# Mutating a nanobody against Fe2+ transport system protein A

The starting design is a nanobody (VHH) that sits against a helix and neighboring loops of bacterial Fe2+ transport system protein A, using both its CDRs and its framework.

Target: MAHAERQCDDCPALIDEECKVNGMVTLSSYRPGETGTIAQVCGNPEFRLRMMEMGFIRGTQVKVVKFAPLSDPIEFLIKGYHVTLRRDQANNIIMNQPEKAA

Starting nanobody: EVQLVESGGGLVQPGGSLRLSCAASGGTSSYNIWGWFRQAPGKEREFVAAIVSERGKTAYADSVKGRFTISADNSKNTAYLQMNSLKPEDTAVYYCAKESPRNGFDWGQGTLVTVSS

This is the structural model for those sequences.
Amino acid sequence: MAHAERQCDDCPALIDEECKVNGMVTLSSYRPGETGTIAQVCGNPEFRLRMMEMGFIRGTQVKVVKFAPLSDPIEFLIKGYHVTLRRDQANNIIMNQPEKAA
Amino acid sequence: EVQLVESGGGLVQPGGSLRLSCAASGGTSSYNIWGWFRQAPGKEREFVAAIVSERGKTAYADSVKGRFTISADNSKNTAYLQMNSLKPEDTAVYYCAKESPRNGFDWGQGTLVTVSS
């Protein structure tokens, strides 16, 4: 959490369903065993509502547990619970940049 | 920056009702999701309810479905949580949250709800 605040300050103006910003890391790029902190959730309002309900909100730590046998969906550990998301769903979740890259 | 002020918390007997309010001031946001979370002593903050704008979809934690109702009034920039059939396990500090472009969500300072005989 010592990372300087470089969140997607233009995300609300850029996209409704996905976030694509140069240098941004999404949850879908994480590999099993990696942990990160959520910077912002993008996508349409219904998707953002679902993510909020499941605890995918700014500041929450999430860990990739494993990929399903067909590489999709992905299982995550968040707030002590296991949750599965498809890769296209995880691609809407912007992660804080680690200081030394993940 | 949006400031959120919760009100309506208090002491209530089991089976009773309370209505929480969350008024937002300052700043503007094109995002319209309001949420309520709660944190009981010694526990992690948990999701309670959320609504997309005043007419949009709602979501509720299983533990409150059928007893709590979230609503919003955009003209007053206010969200509400109607809590009926309250139980001792509903005792917590309740936090309002509103979606914000820069911070993800803005949070209130919380209002205490105690359900006790």

Numbering runs sequentially along each chain and follows no antibody scheme. All structures and binding outcomes here are computed predictions, so experiments could tell a different story.

The target helix presents P45, E46, R48, L49, M52 and E53. At one end, binder V52 rests on target P45 and L49, and binder K57 forms a salt bridge with target E46. Binder I33 lies against target R48 and L49, while binder E99 pairs with the charge of that arginine. Farther along, binder A59 meets target L49 and E53, and binder F47 covers target M52 and E53.

Binder F37 and F105 both contact target M52 and the loop residue I57, which binder W107 also touches. Hydrogen bonds involving the backbone link binder N103 to target R58 and binder R45 to target K79. All mutations below are in the binder, and each candidate is compared with the baseline, meaning the best design so far.

## 1. G104S

Checked in silico, G104S looks like a downgrade. This CDR3 glycine only grazes target R58, and serine does the same. The nanobody shifts, however, bringing its N103 against target Q40. Glycine allows backbone angles that serine disfavors, so the mutation may reshape the loop in a way the new contact cannot repay. G104 stays.

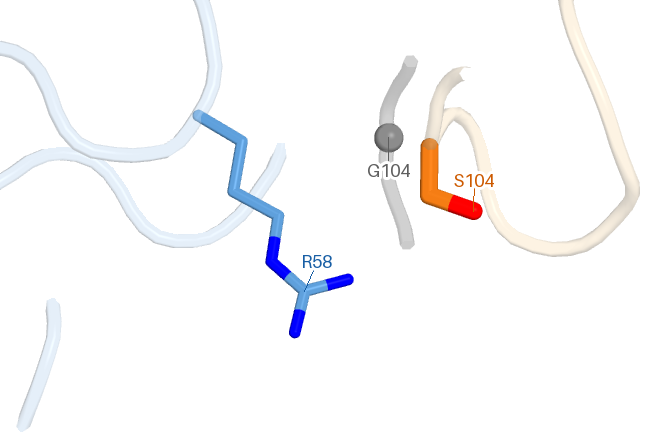
G104S beside target R58, with the old side chain in gray, the new one in orange and target residues in blue. The close-ups each come from a single predicted structure, whose polar contacts are dashed; the text follows the consensus of the predictions, so the two can differ.

## 2. E99W

The predicted effect of E99W on target engagement is a large drop from the baseline. In CDR3, E99 lies against target R48 and forms a salt bridge with it. With tryptophan there, the nanobody cannot be placed reliably on the target. The mutation removes a negative charge and adds a bulky ring, and this candidate alone cannot separate those effects.

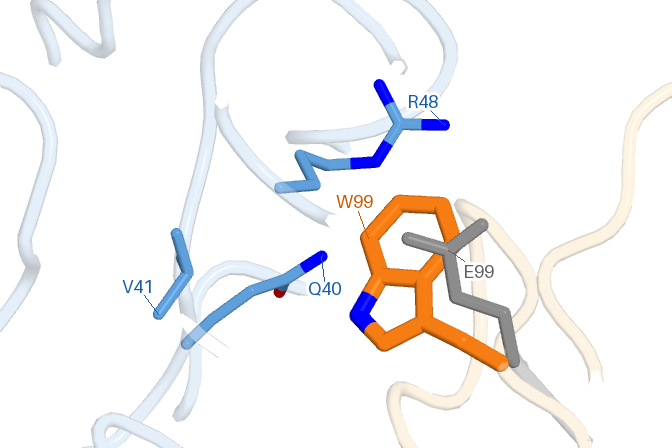
E99W laid onto the baseline pose, with target Q40, V41 and R48.

## 3. I33L

The I33L variant is expected to leave this nanobody far less able to bind. I33, in CDR1, nestles against target R48 and L49, whereas the leucine version yields no trustworthy binding arrangement. Size and hydrophobicity hardly change, but the branch moves one carbon away from the backbone, which suggests a site that is sensitive to shape.

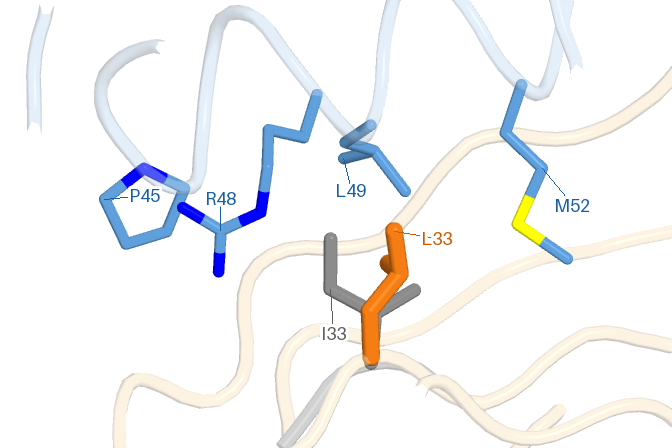
I33L overlaid on the baseline pose, with target P45, R48, L49 and M52.

## 4. G35I

Predicted affinity for G35I is badly compromised. G35, at the end of CDR1, makes only marginal contact with target M52, and the isoleucine variant has no dependable pose. A lightly touching glycine can look like a gap to fill, but its missing side chain may be what leaves room for the methionine and the binder's surrounding aromatic rings.

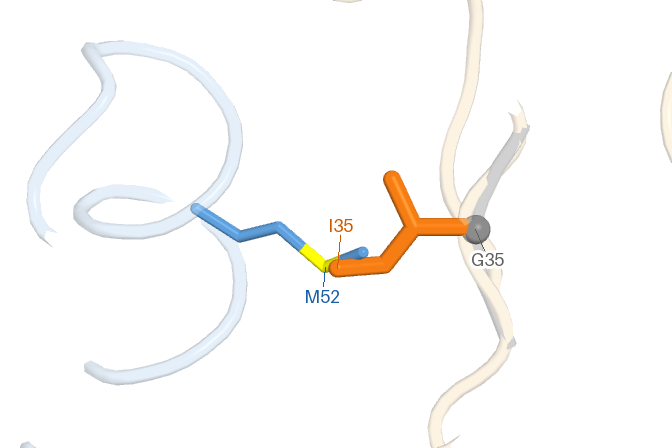
G35I placed on the baseline pose, next to target M52.

## 5. E99T

Honestly, the E99T mutant looks like a big step backward in the predictions. Threonine is short and neutral, so it cannot reproduce glutamate's salt bridge to target R48, and the modelled complex becomes uncertain. Since a small replacement fares badly just as tryptophan does, the lost charge pairing is a likelier shared cause than crowding.

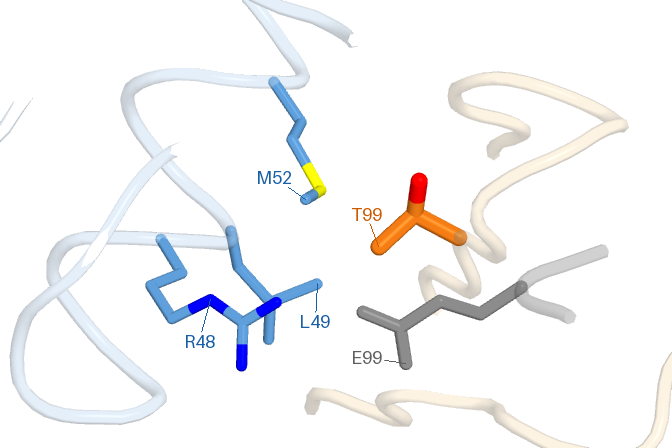
E99T with target R48, L49 and M52.

## 6. F105H

An in silico check of F105H points to a major downgrade. The CDR3 phenylalanine presses against target M52 and I57, the same residues that binder F37 contacts. No convincing docking emerges with histidine. Its ring is smaller and more polar, and is probably a poor match for a greasy patch that offers little in exchange for lost hydrogen bonds to water.

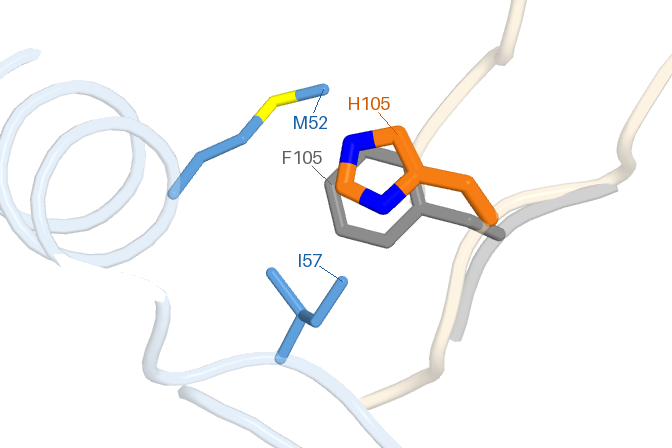
F105H laid onto the baseline pose, with target M52 and I57.

## 7. I33T

With I33T, modelled target engagement is sharply reduced relative to the baseline. Isoleucine's packing against target R48 and L49 gives way to a complex too uncertain to interpret. Threonine keeps the branch next to the backbone, but it is shorter and carries a hydroxyl. Branching alone seems insufficient, so nonpolar reach probably matters too.

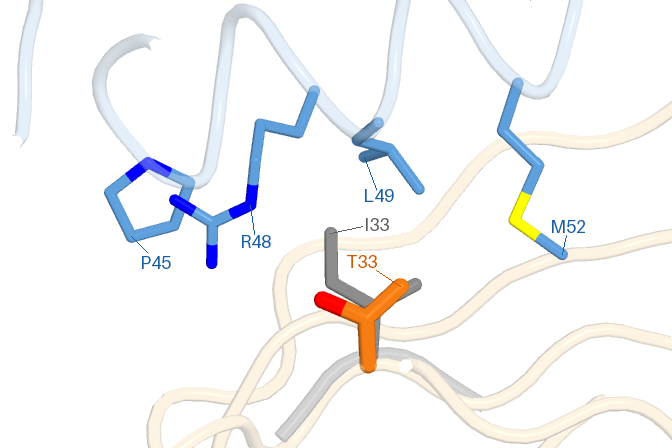
I33T overlaid on the baseline pose, with target P45, R48, L49 and M52.

## 8. N32P

The N32P variant is predicted to leave the nanobody better able to bind. The CDR1 asparagine has no consistent contact with the target, while proline settles against target P45 at the start of the helix. The rings offer each other compact nonpolar surfaces, and proline's restricted backbone may also steady the loop beside binder I33. N32P is carried forward as the new baseline.

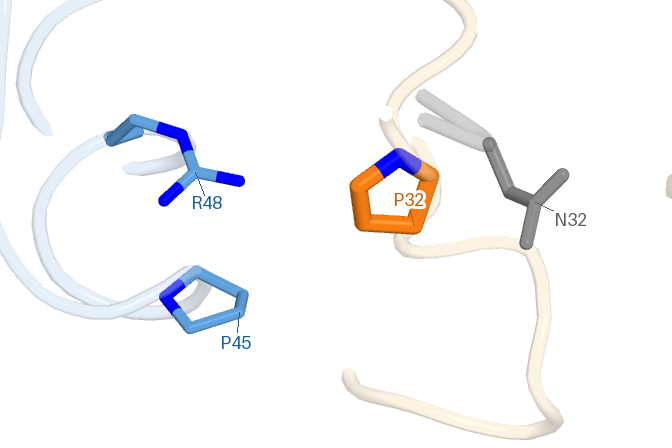
N32P with target P45 and R48.

## 9. R102Q

Predicted affinity for R102Q is essentially unaltered. The CDR3 arginine only brushes target R58, while the glutamine variant makes a backbone hydrogen bond with it. Adding that bond and removing a positive charge near another arginine both sound helpful, but an exposed hydrogen bond may simply replace one with water. The baseline keeps R102.

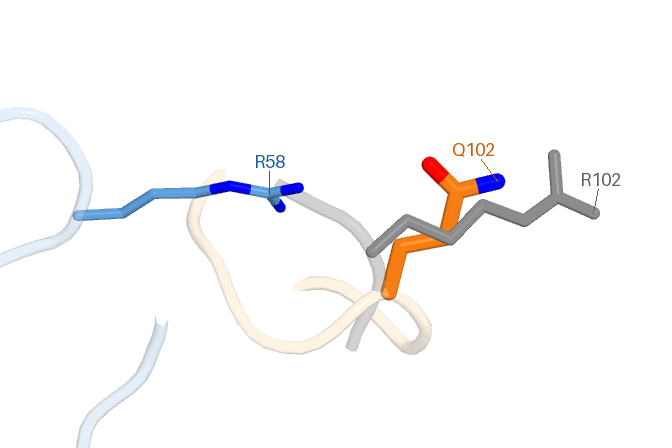
R102Q beside target R58.

## 10. I51W

Honestly, the modelled I51W mutant looks like a step backward. This CDR2 position has only glancing contact with target L49, whichever residue occupies it. With tryptophan, the nanobody sits differently and its A59 loses contact with target E53. The added bulk plausibly disturbs how CDR2 meets the helix without supplying useful surface of its own.

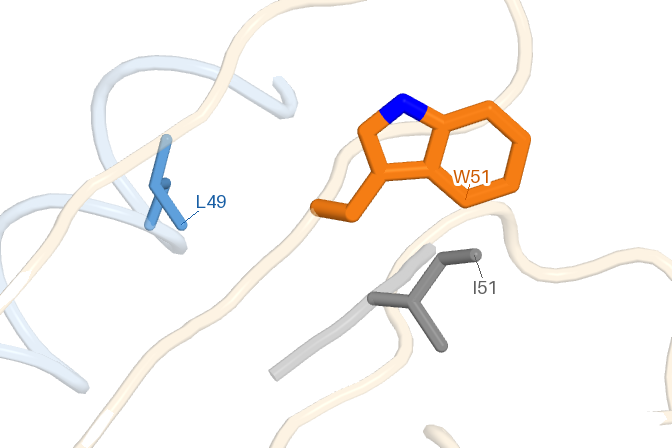
I51W beside target L49.

## 11. A97G

Checked computationally, A97G comes out as a downgrade. Neither alanine nor glycine at this position, at the base of CDR3, keeps in contact with the target. Elsewhere, though, the baseline's packing between binder A50 and target M52 disappears. The effect is presumably indirect, with the missing methyl group loosening the structure that supports the binding face.

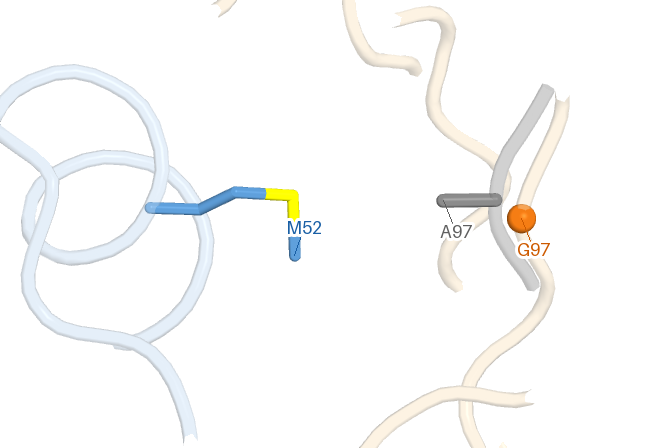
A97G with target M52.

## 12. V52F

The computed effect of V52F on target engagement is a steep reduction. Valine in CDR2 fits against target P45 and L49, but the phenylalanine variant finds no reliable placement. Both residues are hydrophobic, so size and shape are the likely problem: a large ring may hold the helix away from the rest of the nanobody.

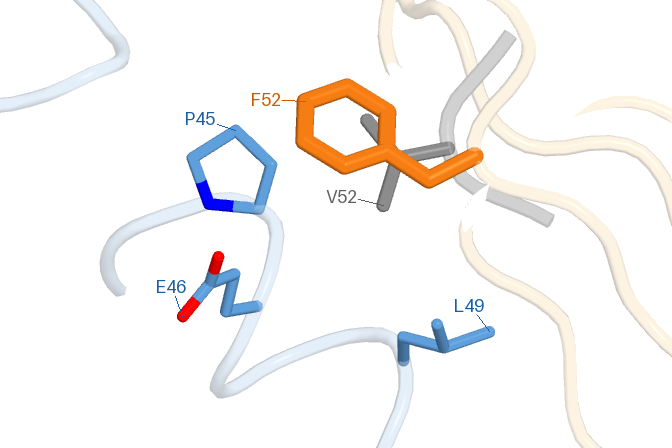
V52F placed on the baseline pose, with target P45, E46 and L49.

## 13. Y31L

The Y31L variant is expected to bind the target better than the baseline does. Tyrosine at this CDR1 position only skims target R48, whereas leucine makes a hydrophobic contact with L14, in a loop near the target's N terminus.

CDR3 gains contacts as well. Binder P101 forms a backbone-to-backbone hydrogen bond with target L14 and a backbone hydrogen bond to target Q40, and binder R102 bonds to the backbone of target C11. The smaller, nonpolar side chain may let this target loop settle against both CDRs. Y31L is kept, making the baseline Y31L/N32P.

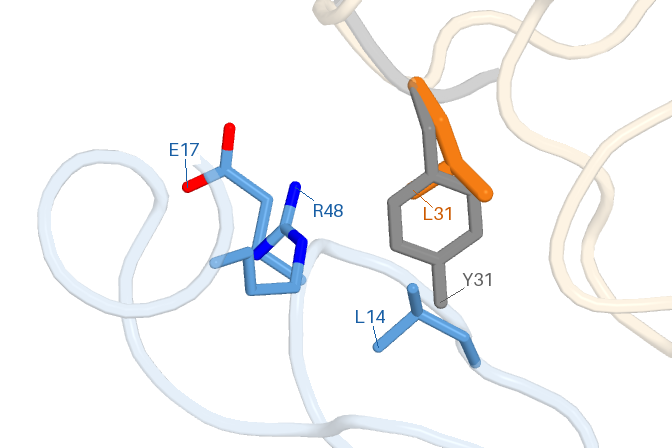
Y31L with the old binder laid onto the new pose, showing target L14, E17 and R48.

## 14. N103L

Computed affinity for N103L is about the same as the baseline's. Although N103 has a backbone hydrogen bond to target R58 in the starting design, it now makes only slight contact there, as does leucine. With little to bury, this CDR3 position seems indifferent to the swap from polar to hydrophobic. N103 stays.

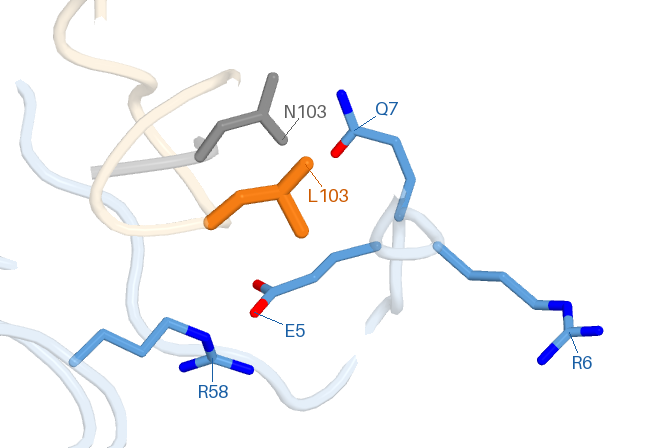
N103L with target E5, R6, Q7 and R58.

## 15. R102Y

Frankly, the R102Y mutant looks like a wash in the predictions. Arginine hydrogen bonds to the backbone of target C11 and leans on target A13. Tyrosine keeps the packing and gives up the bond, which suggests that the bond contributes little or that the ring makes up for it. The baseline is unchanged.

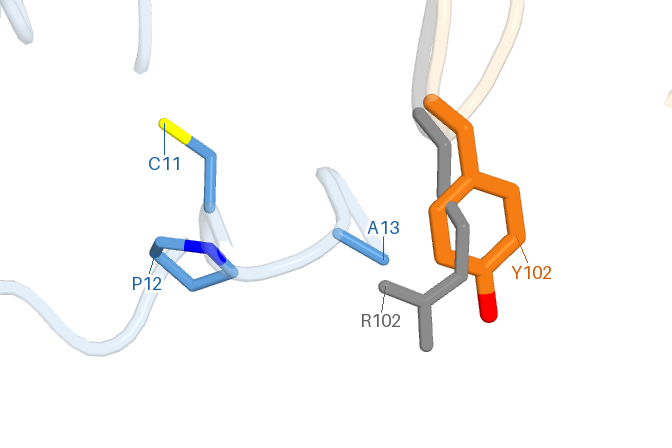
R102Y with target C11, P12 and A13.

## 16. P101S

In silico, P101S looks like a downgrade. The CDR3 proline's backbone bonds to target L14 and Q40 are replaced by a hydrogen bond from serine to target R58, and the pose moves. Binder R102 now touches target C19 and pairs backbones with target V41, which binder N103 also contacts.

In exchange, binder L31 leaves target L14, binder R45 loses its bond to target K79, and binder R102 loses its bond to target C11. Proline probably holds CDR3 in a shape that suits the wider interface, so it is retained.

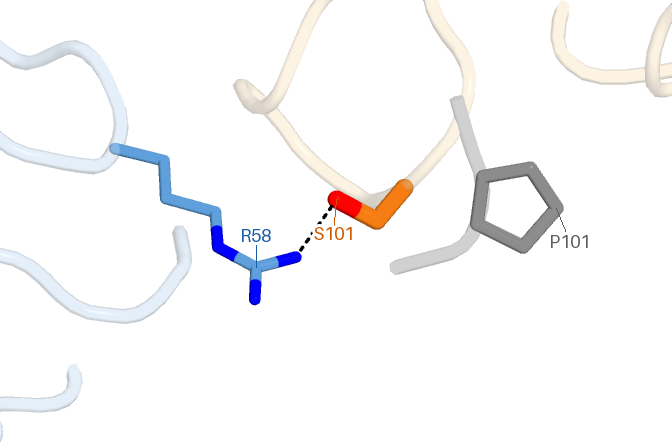
P101S with the old binder laid onto the new pose, showing target R58.

## 17. I33L

On the Y31L/N32P baseline, I33L again greatly reduces predicted target engagement. This time there is a pose to inspect: leucine keeps isoleucine's contacts with target R48 and L49 and also reaches target M52. However, binder A50 loses its contact with that methionine, and binder P101 loses its backbone bonds to target L14 and Q40. Leucine's different shape appears to gain local contact at the expense of the surrounding fit.

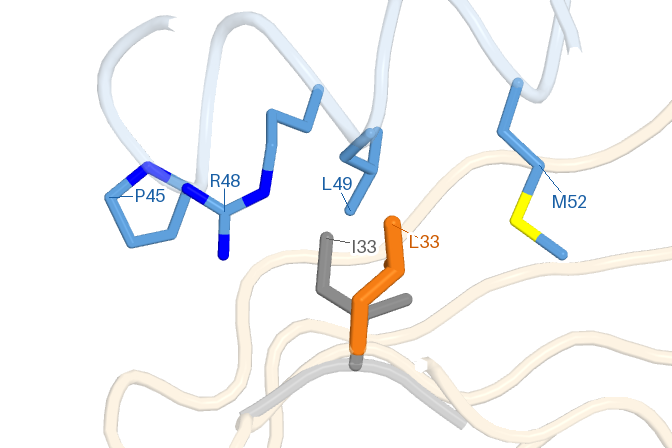
I33L with target P45, R48, L49 and M52.

## 18. E99L

Predicted affinity for E99L is severely compromised. Glutamate still forms its salt bridge to target R48 in the baseline, and the leucine variant has no credible docked arrangement. Leucine is roughly glutamate's size but uncharged. Together with tryptophan and threonine, it points to the negative charge as the feature that matters.

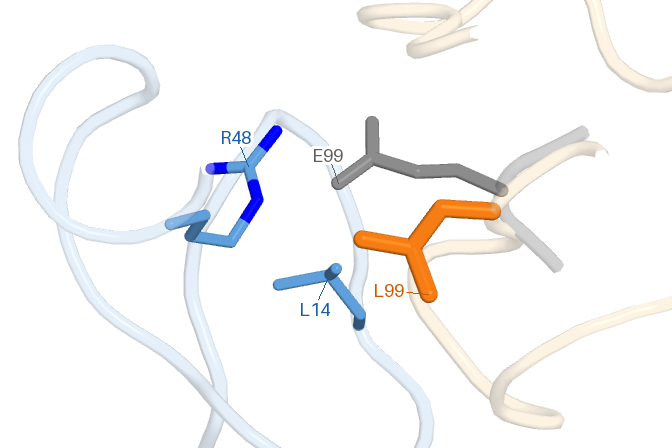
E99L laid onto the baseline pose, with target L14 and R48.

## The resulting design

The best design overall is Y31L/N32P. It is predicted to bind far better than the starting nanobody, though confidence in its modelled interface is only moderate.

Final nanobody: EVQLVESGGGLVQPGGSLRLSCAASGGTSSLPIWGWFRQAPGKEREFVAAIVSERGKTAYADSVKGRFTISADNSKNTAYLQMNSLKPEDTAVYYCAKESPRNGFDWGQGTLVTVSS

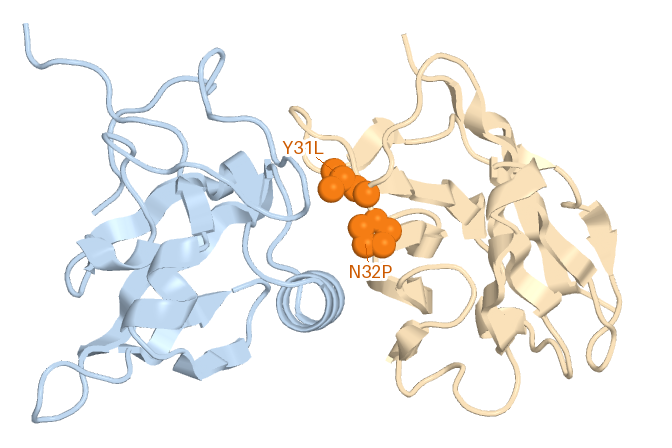
The whole final complex, with the target in pale blue, the binder in pale orange and the Y31L/N32P side chains as orange spheres.

## What this target wants from a binder

The predictions favor a closely fitted, mostly nonpolar surface over the target helix, with an acidic residue at binder position 99 to meet target R48. Binder I33 and V52 supply the right shapes around target P45, R48 and L49. The binder's aromatic F37, F47, F105 and W107 cover the patch formed by target M52 and I57, although only F105 among these is tested by mutation.

The predicted gains come from the edge of that core, with proline at binder position 32 against target P45 and leucine at position 31 against target L14. Binder P101 is also favored, apparently because it presents the CDR3 backbone to target L14 and Q40. Binder positions 102 and 103 tolerate the replacements tried, without benefit.

The predictions argue against neutralizing binder E99, reshaping I33 even conservatively, making position 105 more polar, or adding bulk at G35, I51, V52 or G104. They also favor keeping binder A97, which seems to support the interface without steadily touching the target.